The target is a coiled coil protein from Legionella.

Target sequence: MNNASDNQSQEELTHFDERTPQSIIQLDRKLREMKSEVEMKLNDPSSYTGDDKEVYFQKLAKLSEEINEAIKSLEALVKMVDIQDEEFKKDFYESDVMKEFNESVTKSFDKLPE

Starting binder sequence: SLADDHIKFLEAMKGQSPEEIEHLYKIAMAAIKFEGIMLGDPEQDENERRLEKVYDKLMAEAAARQ

A model of the two together, with the target as the first chain:
């Protein structure tokens, strides 16, 4: 019986399983948090009082679509990696580059004003 | 810089399939755009161009392998 309890708390993830590394689950969560923040601003036109309001909201709408595509891409990538051998999966998920990427995305979200 | 980290991330996928490269590119580009639009990064356009160049290079190399 392996670390099943460590992976079971991810209720919103439909394409991930017990073997999916926590770094990937965390990245998916952060992408979804980014989407939620963008959509909150899209649904509140009064939230922006700067110049070129129409251009700003066009950028937000496009960004929301691109975050959706990124979430789909992460899920597709995980499925592709899951059919690879265990050595490849370990090299991919545990690489320093993947860890740094996940930290970079997390830092971006942590800098948001409330 | 965060853009440098995203570029390193994509460059580490050298030799991977075009599908893998495209998926990773979409994730990295979304993060760069989020930083520029939501956090106000003045280098956003240059960061996007740098990532696009890496993506184009990787895709050209993948095509040459076939």
């Amino acid at each position: 019986m392996n670390n099943a309890s460590d992976n079971q708390s991810q209720e919103e993830l439909t394409h991930f399983d017990e073997r999916t590394p926590q770094s990937i689950i965390q990245l998916d969560r952060k992408l979804r948090e980014m989407k939620s923040e963008v959509e909150m601003k899209l649904n509140d036109p009064s939230s922006y009082t700067g110049d070129d309001k129409e251009v700003y909201f066009q950028k937000l709408a496009k960004l929301s679509e691109e975050i959706n595509e990124a979430i789909k891409s992460l899920e597709a990538l995980v499925k592709m990696v899951d059919i690879q051998d265990e050595e490849f999966k370990k090299d991919f998920y545990e690489s320093d580059v993947m860890k740094e990427f996940n930290e970079s995305v997390t830092k971006s979200f942590d800098k948001l004003p409330e | 810089s965060l853009a440098d980290d995203h570029i390193k991330f994509l460059e580490a996928m050298k030799g991977q399939s075009p599908e893998e490269i495209e998926h990773l590119y979409k994730i990295a580009m979304a993060a760069i755009k989020f930083e520029g639009i939501m956090l106000g990064d003045p280098e956003q356009d240059e960061n996007e161009r740098r990532l696009e160049k890496v993506y184009d290079k990787l895709m050209a190399e993948a095509a040459a392998r076939q």

All structures and outcomes here are computed predictions, and none is measured in an experiment.

How does Leu2Thr compare with the starting binder?

Result: The mutant ranks about the same, so the start remains the current lead. Leu2, in the binder's opening loop, rests against target Ser104, whereas the smaller threonine only grazes Ser104 and Ser108. The leucine contact appears to contribute little.

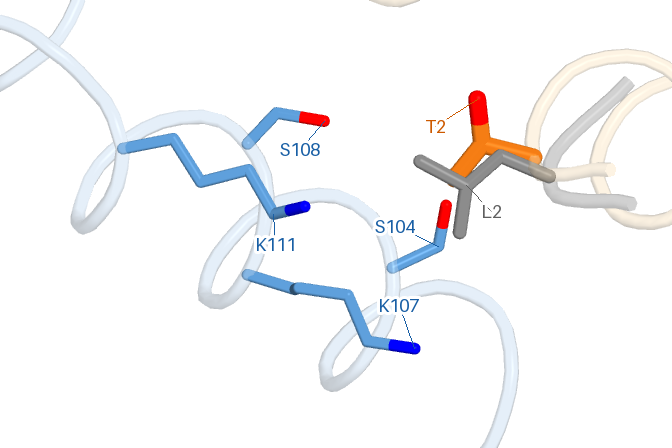
Leu2Thr, with the old side chain in gray, the new in orange, and target Ser104, Lys107, Ser108 and Lys111 in blue. Dashes in these pictures mark polar contacts in a single prediction; the text counts only contacts that most of the models share.

What happens with Phe9Ile + Met38Leu?

Result: The ranking hardly moves, and neither replacement is kept. In the binder's first helix, Phe9 touches target Val97, Met98 and Phe101, while isoleucine reaches only Phe101. In the second helix, Leu38 retains methionine's contacts with target Lys41 and Leu112 but trades Glu37 and Val38 for Leu60. Both positions stay hydrophobic, which may explain the tolerance.

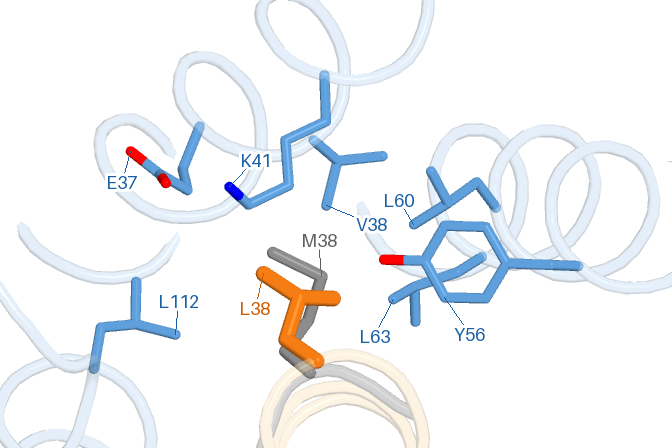
Met38Leu among target Glu37, Val38, Lys41, Leu60 and Leu112.

What does His23Leu do?

Result: Predicted binding is essentially unchanged, and histidine stays. His23, in the binder's second helix, hydrogen bonds to target Ser73 and touches Ala76. Leucine gives up the bond but lies against Ser73, Ala76 and Leu77, so added nonpolar contact may offset the loss.

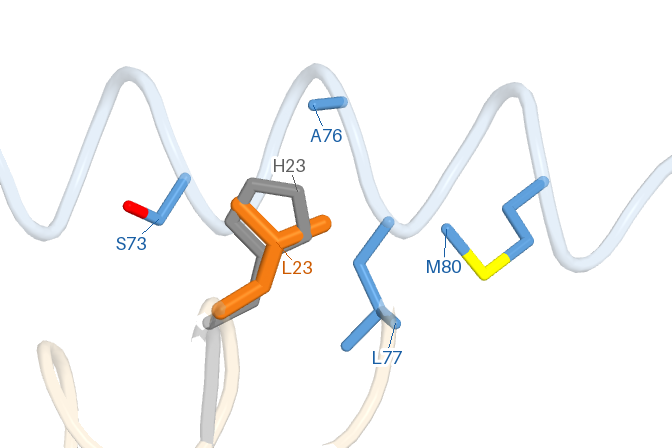
His23Leu beside target Ser73, Ala76, Leu77 and Met80.

How does His23Arg + Phe34Leu fare?

Result: This mutant ranks far worse and is dropped. In the current lead, His23 bonds to target Ser73, and Phe34, farther along the second helix, nestles among target Met34, Val38, Leu63, Ser108 and Leu112. The mutant cannot be placed reliably on the target, so its contacts are unknown, and this pair alone cannot show which replacement is responsible.

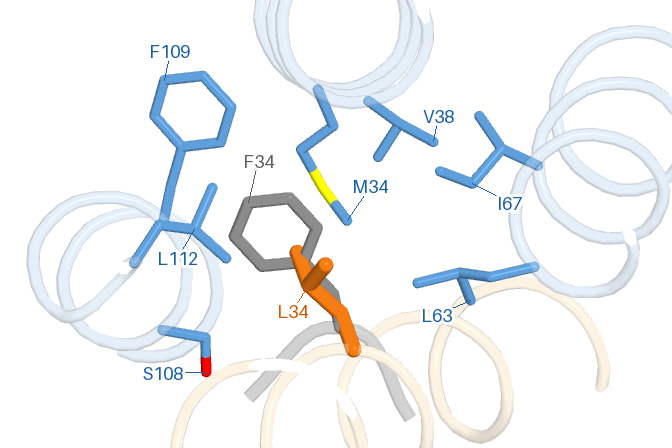
Phe34Leu with target Met34, Val38, Leu63, Ser108 and Leu112.

What is the effect of Phe34Tyr?

Result: It ranks about level with the current lead and is not adopted. Tyrosine occupies much the same site, touching target Met34, Val38, Leu63 and Ser108, with Phe109 in place of Leu112. Keeping an aromatic ring probably preserves the fit to this largely hydrophobic patch.

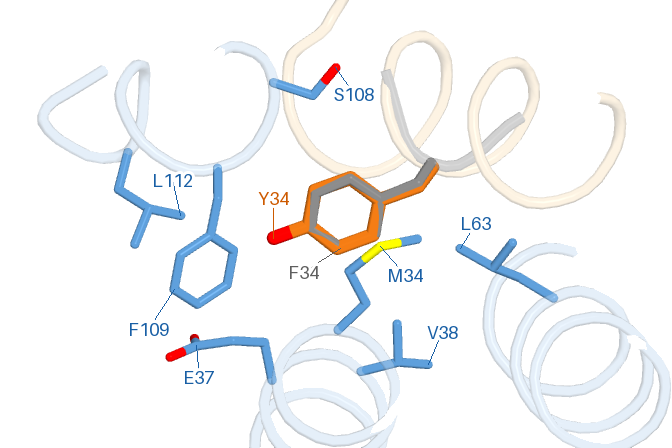
Phe34Tyr among target Met34, Val38, Leu63, Phe109 and Leu112.

Where does Ala30Tyr rank?

Result: It makes no appreciable difference, and alanine remains. Midway along the second helix, Ala30 touches only target Ile67. Tyrosine also reaches Met34, Leu63, Glu66 and Ala70, and hydrogen bonds to the Leu63 backbone. However, binder His23 loses its bond to target Ser73, and binder Ile27 and Lys33 lose packing, so gains and losses may cancel.

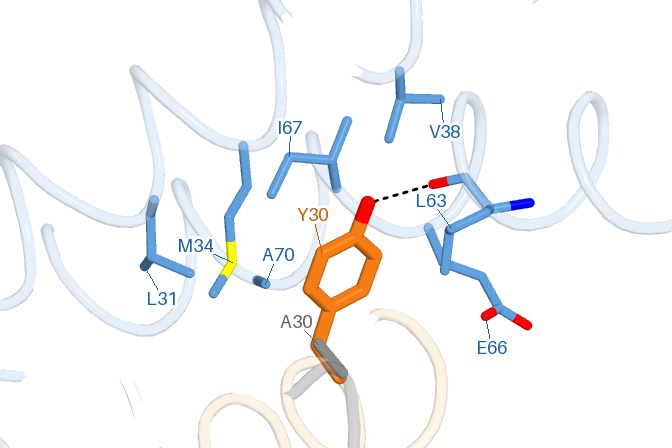
Ala30Tyr facing target Met34, Leu63, Glu66, Ile67 and Ala70.

What comes of Glu20Ile + Lys33Arg?

Result: The mutant is expected to be a stronger binder and becomes the current lead. Early in the second helix, Glu20 lies against target Leu77 and Met80, while isoleucine meets Leu77 and Phe92. Arg33 keeps lysine's salt bridge to target Glu66. Exchanging a charge for a nonpolar side chain on a hydrophobic surface is a plausible reason for the gain, but neither replacement is tested alone.

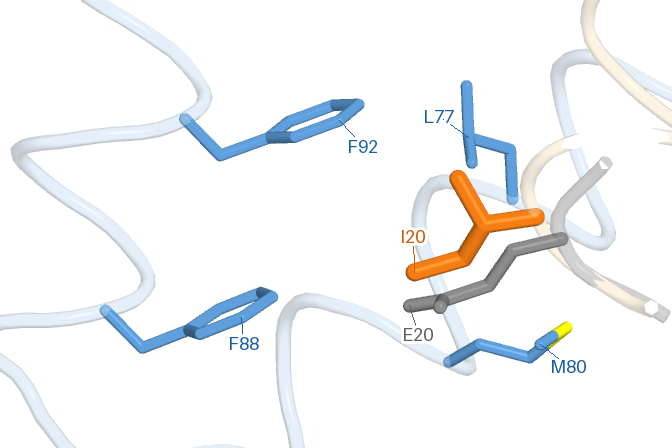
Glu20Ile near target Leu77, Met80, Phe88 and Phe92.

How does this lead respond to Ala12Leu?

Result: The mutant ranks worse and is set aside. Alanine and leucine both touch target Val97 from the first helix, so the extra bulk finds no new partner. Elsewhere, binder Leu24 loses target Phe92 and binder Leu39 loses target Ser108, which suggests that leucine shifts how this design sits.

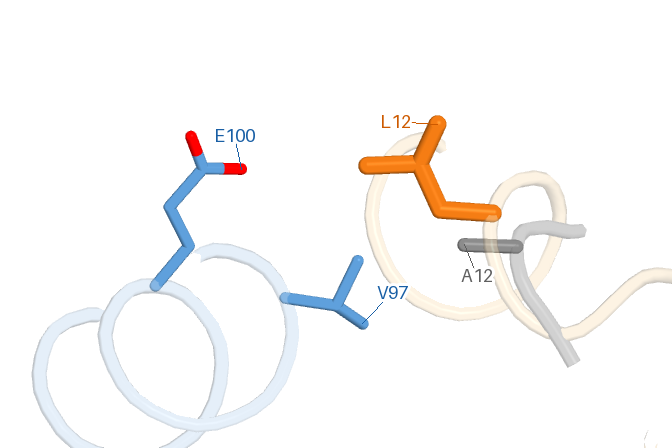
Ala12Leu next to target Val97 and Glu100.

What does Phe34Leu do by itself?

Result: A far weaker binder is predicted, so phenylalanine stays. Leucine retains target Leu63 and Leu112 and picks up Phe109, but no longer reaches Met34 or Val38. Distant contacts also go, including that of binder His6 with target Phe101. Since tyrosine is tolerated, the site seems to need a large aromatic ring, and this replacement could account for the poor showing of His23Arg + Phe34Leu.

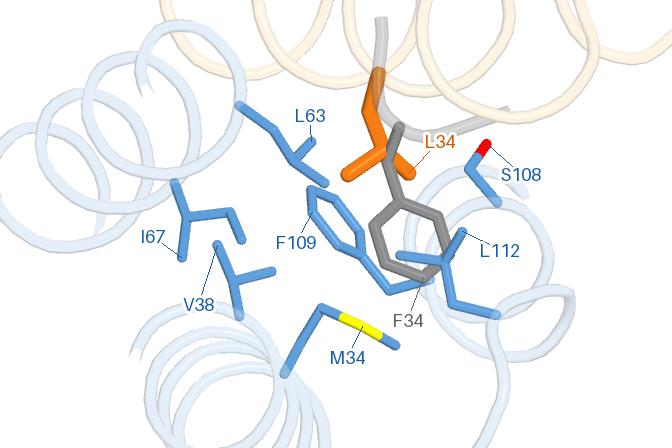
Phe34Leu amid target Met34, Val38, Leu63, Phe109 and Leu112.

What about His23Ile?

Result: It ranks worse than the current lead and is not kept. Isoleucine still touches target Ser73 and Leu77, but loses the Ser73 hydrogen bond and the Ala76 contact. Leucine also lacks that bond yet is tolerated in the starting design, so the likelier cause is isoleucine's shape, which branches close to the helix backbone.

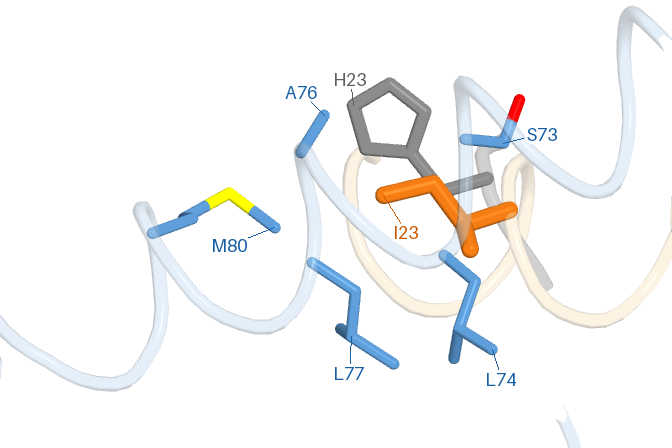
His23Ile alongside target Ser73, Leu74, Ala76 and Leu77.

How does Met13Ala compare?

Result: This mutant ranks better and takes over as the current lead. Met13, in the first helix, only brushes target Phe92 and Val97, and alanine makes no lasting contact. Binder Phe9 now reaches target Phe92 instead of Val97, and binder Asp5 replaces His6 in hydrogen bonding to target Ser104. Removing a bulky, little-used side chain may let the helix settle more favorably.

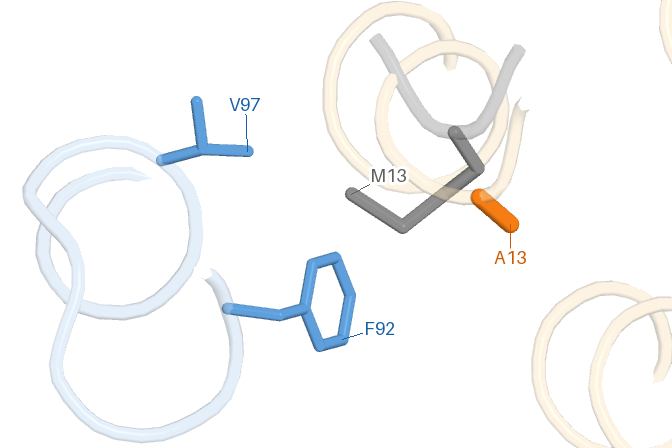
Met13Ala near target Phe92 and Val97.

What follows from Asp5Tyr?

Result: Expected binding stays about the same, and aspartate is retained. In the first helix, Asp5 hydrogen bonds to target Ser104 but sits near the negative charge of Glu100. Tyrosine touches both residues, removing the charge repulsion along with the bond, and the two effects may balance.

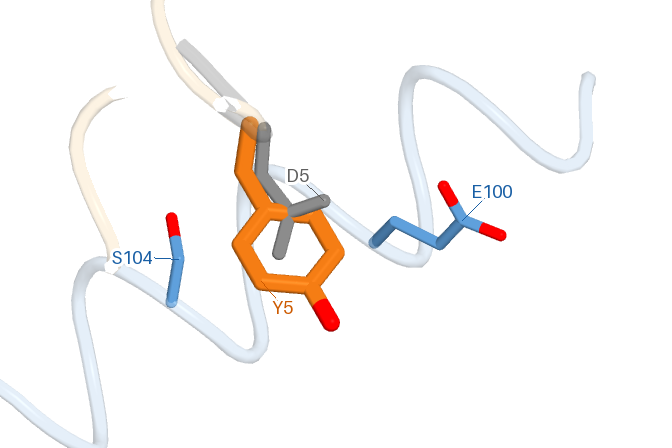
Asp5Tyr beside target Glu100 and Ser104.

How does Ala12Leu fare on the lead that carries Ala13?

Result: Here it is expected to give a stronger binder, and the mutant becomes the current lead. Ala12 touches target Phe92 in this background, whereas leucine lies against Asp91 and Val97. Binder Lys26 also gains a salt bridge to target Glu69, and binder Glu35 a hydrogen bond to target Ser108. The same replacement ranks worse beside Met13, so the smaller neighbor probably lets the helix accommodate leucine.

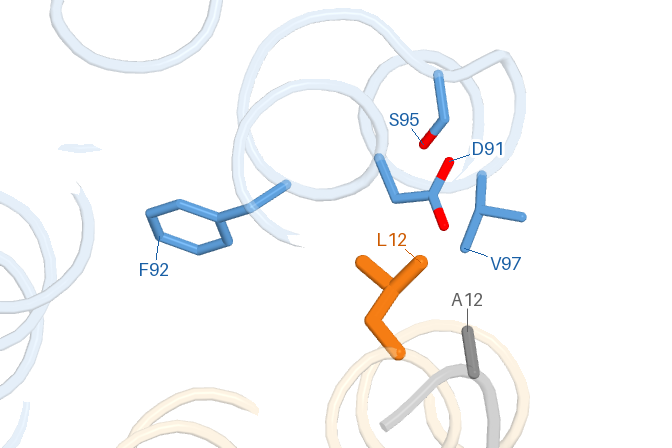
Ala12Leu with target Asp91, Phe92, Ser95 and Val97.

What is the outcome of Ser1Asn?

Result: The ranking holds steady, and the lead is unchanged. Neither serine nor asparagine makes a persistent target contact from the tip of the binder's opening loop, which fits the lack of effect.

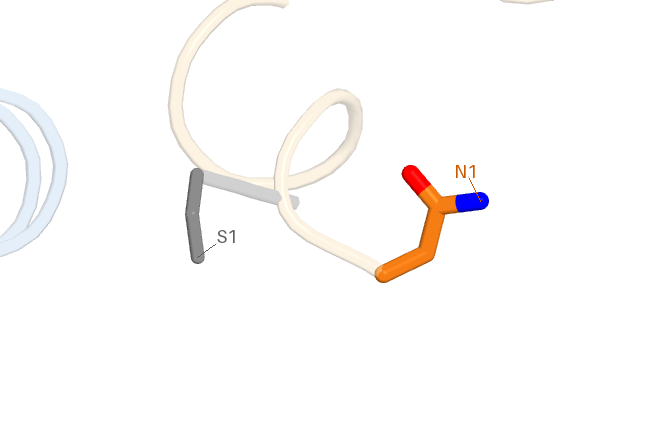
Ser1Asn, with the old binder overlaid on the new pose and no target residue near enough to draw.

What does His23Arg do by itself?

Result: It ranks on a par with the current lead and is not carried forward. Like histidine, arginine hydrogen bonds to target Ser73 and lies along Ala76 and Leu77. Its polar tip and long stem seem to cover both roles, which again points to Phe34Leu as the trouble in the earlier pair.

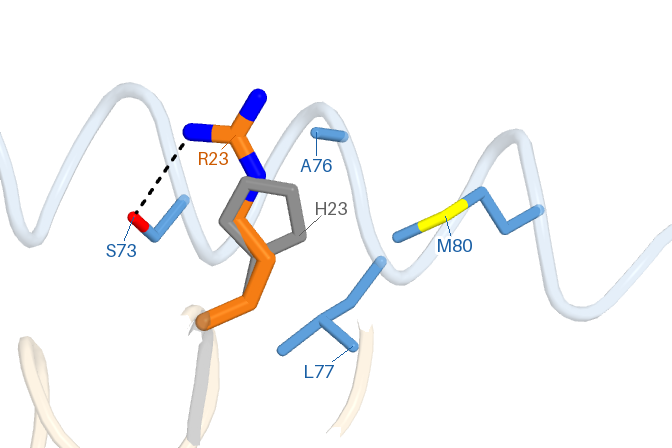
His23Arg against target Ser73, Ala76, Leu77 and Met80.

Where does Phe9Arg rank?

Result: It ranks far worse, and phenylalanine remains. Phe9 sits in a hydrophobic cluster of target Phe92, Met98 and Phe101. Arginine keeps Phe101 but otherwise turns to Ser104 and the Glu100 backbone, hydrogen bonding to both, while binder His6 loses target Phe101. The new bonds apparently cannot make up for the lost nonpolar contact.

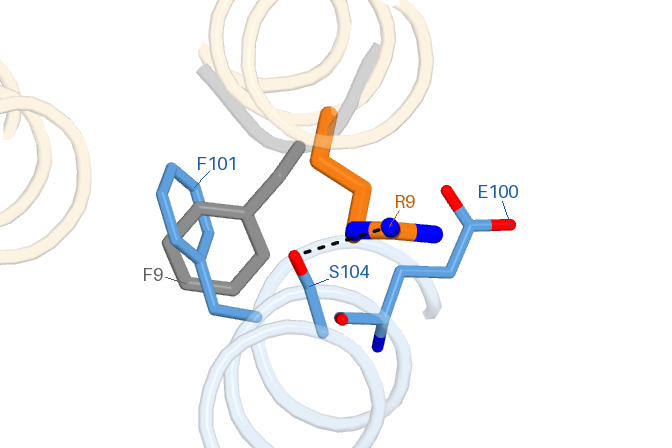
Phe9Arg by target Glu100, Phe101 and Ser104, with the old binder overlaid on the new pose.

What happens with Glu35Asn?

Result: No real change in binding is predicted, so glutamate stays. From the second helix, asparagine preserves the hydrogen bond to target Ser108, though not glutamate's packing against it. The salt bridge from binder Lys26 to target Glu69 also disappears without evident cost. A neutral polar side chain appears sufficient here.

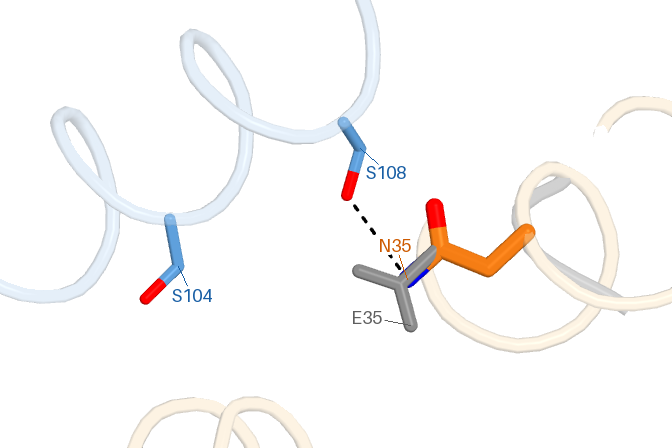
Glu35Asn near target Ser104 and Ser108.

What is the effect of Arg33Pro?

Result: The mutant is expected to be a weaker binder and is rejected. Arginine's salt bridge to target Glu66 is lost, and proline touches Ser108 instead. Binder Phe34 loses target Met34 and Phe109, while binder Met38 gains target Tyr56, Lys59 and Leu60. Proline cannot donate a backbone hydrogen bond, so it may distort the second helix and shift it across the target.

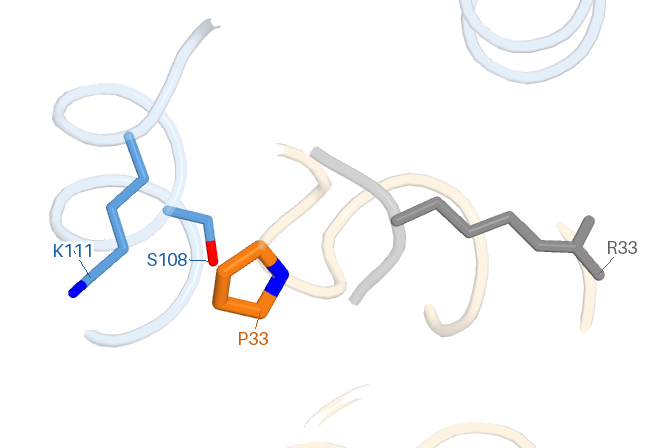
Arg33Pro near target Ser108 and Lys111, with the old binder overlaid on the new pose.

Which design ranks best overall?

The best carries Ala12Leu + Met13Ala + Glu20Ile + Lys33Arg. It ranks far better than the start, and its interface is predicted with confidence.

Its sequence: SLADDHIKFLELAKGQSPEIIEHLYKIAMAAIRFEGIMLGDPEQDENERRLEKVYDKLMAEAAARQ

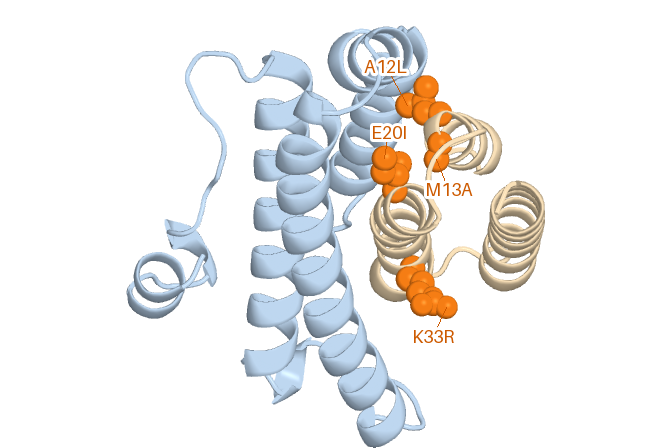
The whole final complex, with the target in pale blue, the binder in pale orange and the side chains that differ from the start as orange spheres.

What does this target want from a binder?

The predictions favor a hydrophobic face spread over both binder helices. Position 34 needs an aromatic ring, phenylalanine or tyrosine, against target Met34, Val38 and Leu63. Position 9 suits a hydrophobic side chain, with phenylalanine reaching target Phe92, Met98 and Phe101. Alanine is preferred to methionine at 13, and leucine at 12 helps only alongside that smaller neighbor. Binder Ile20, against target Leu77, Met80 and Phe88, is favored together with binder Arg33, which pairs with target Glu66.

Other binder positions allow more choice: histidine, arginine or leucine at 23, opposite target Ser73, and glutamate or asparagine at 35, opposite target Ser108. The predictions argue against leucine at 34, arginine at 9, isoleucine at 23 and proline at 33. They also give no reward for bulk alone, since tyrosine at 5 or 30 makes new contacts at the expense of existing ones.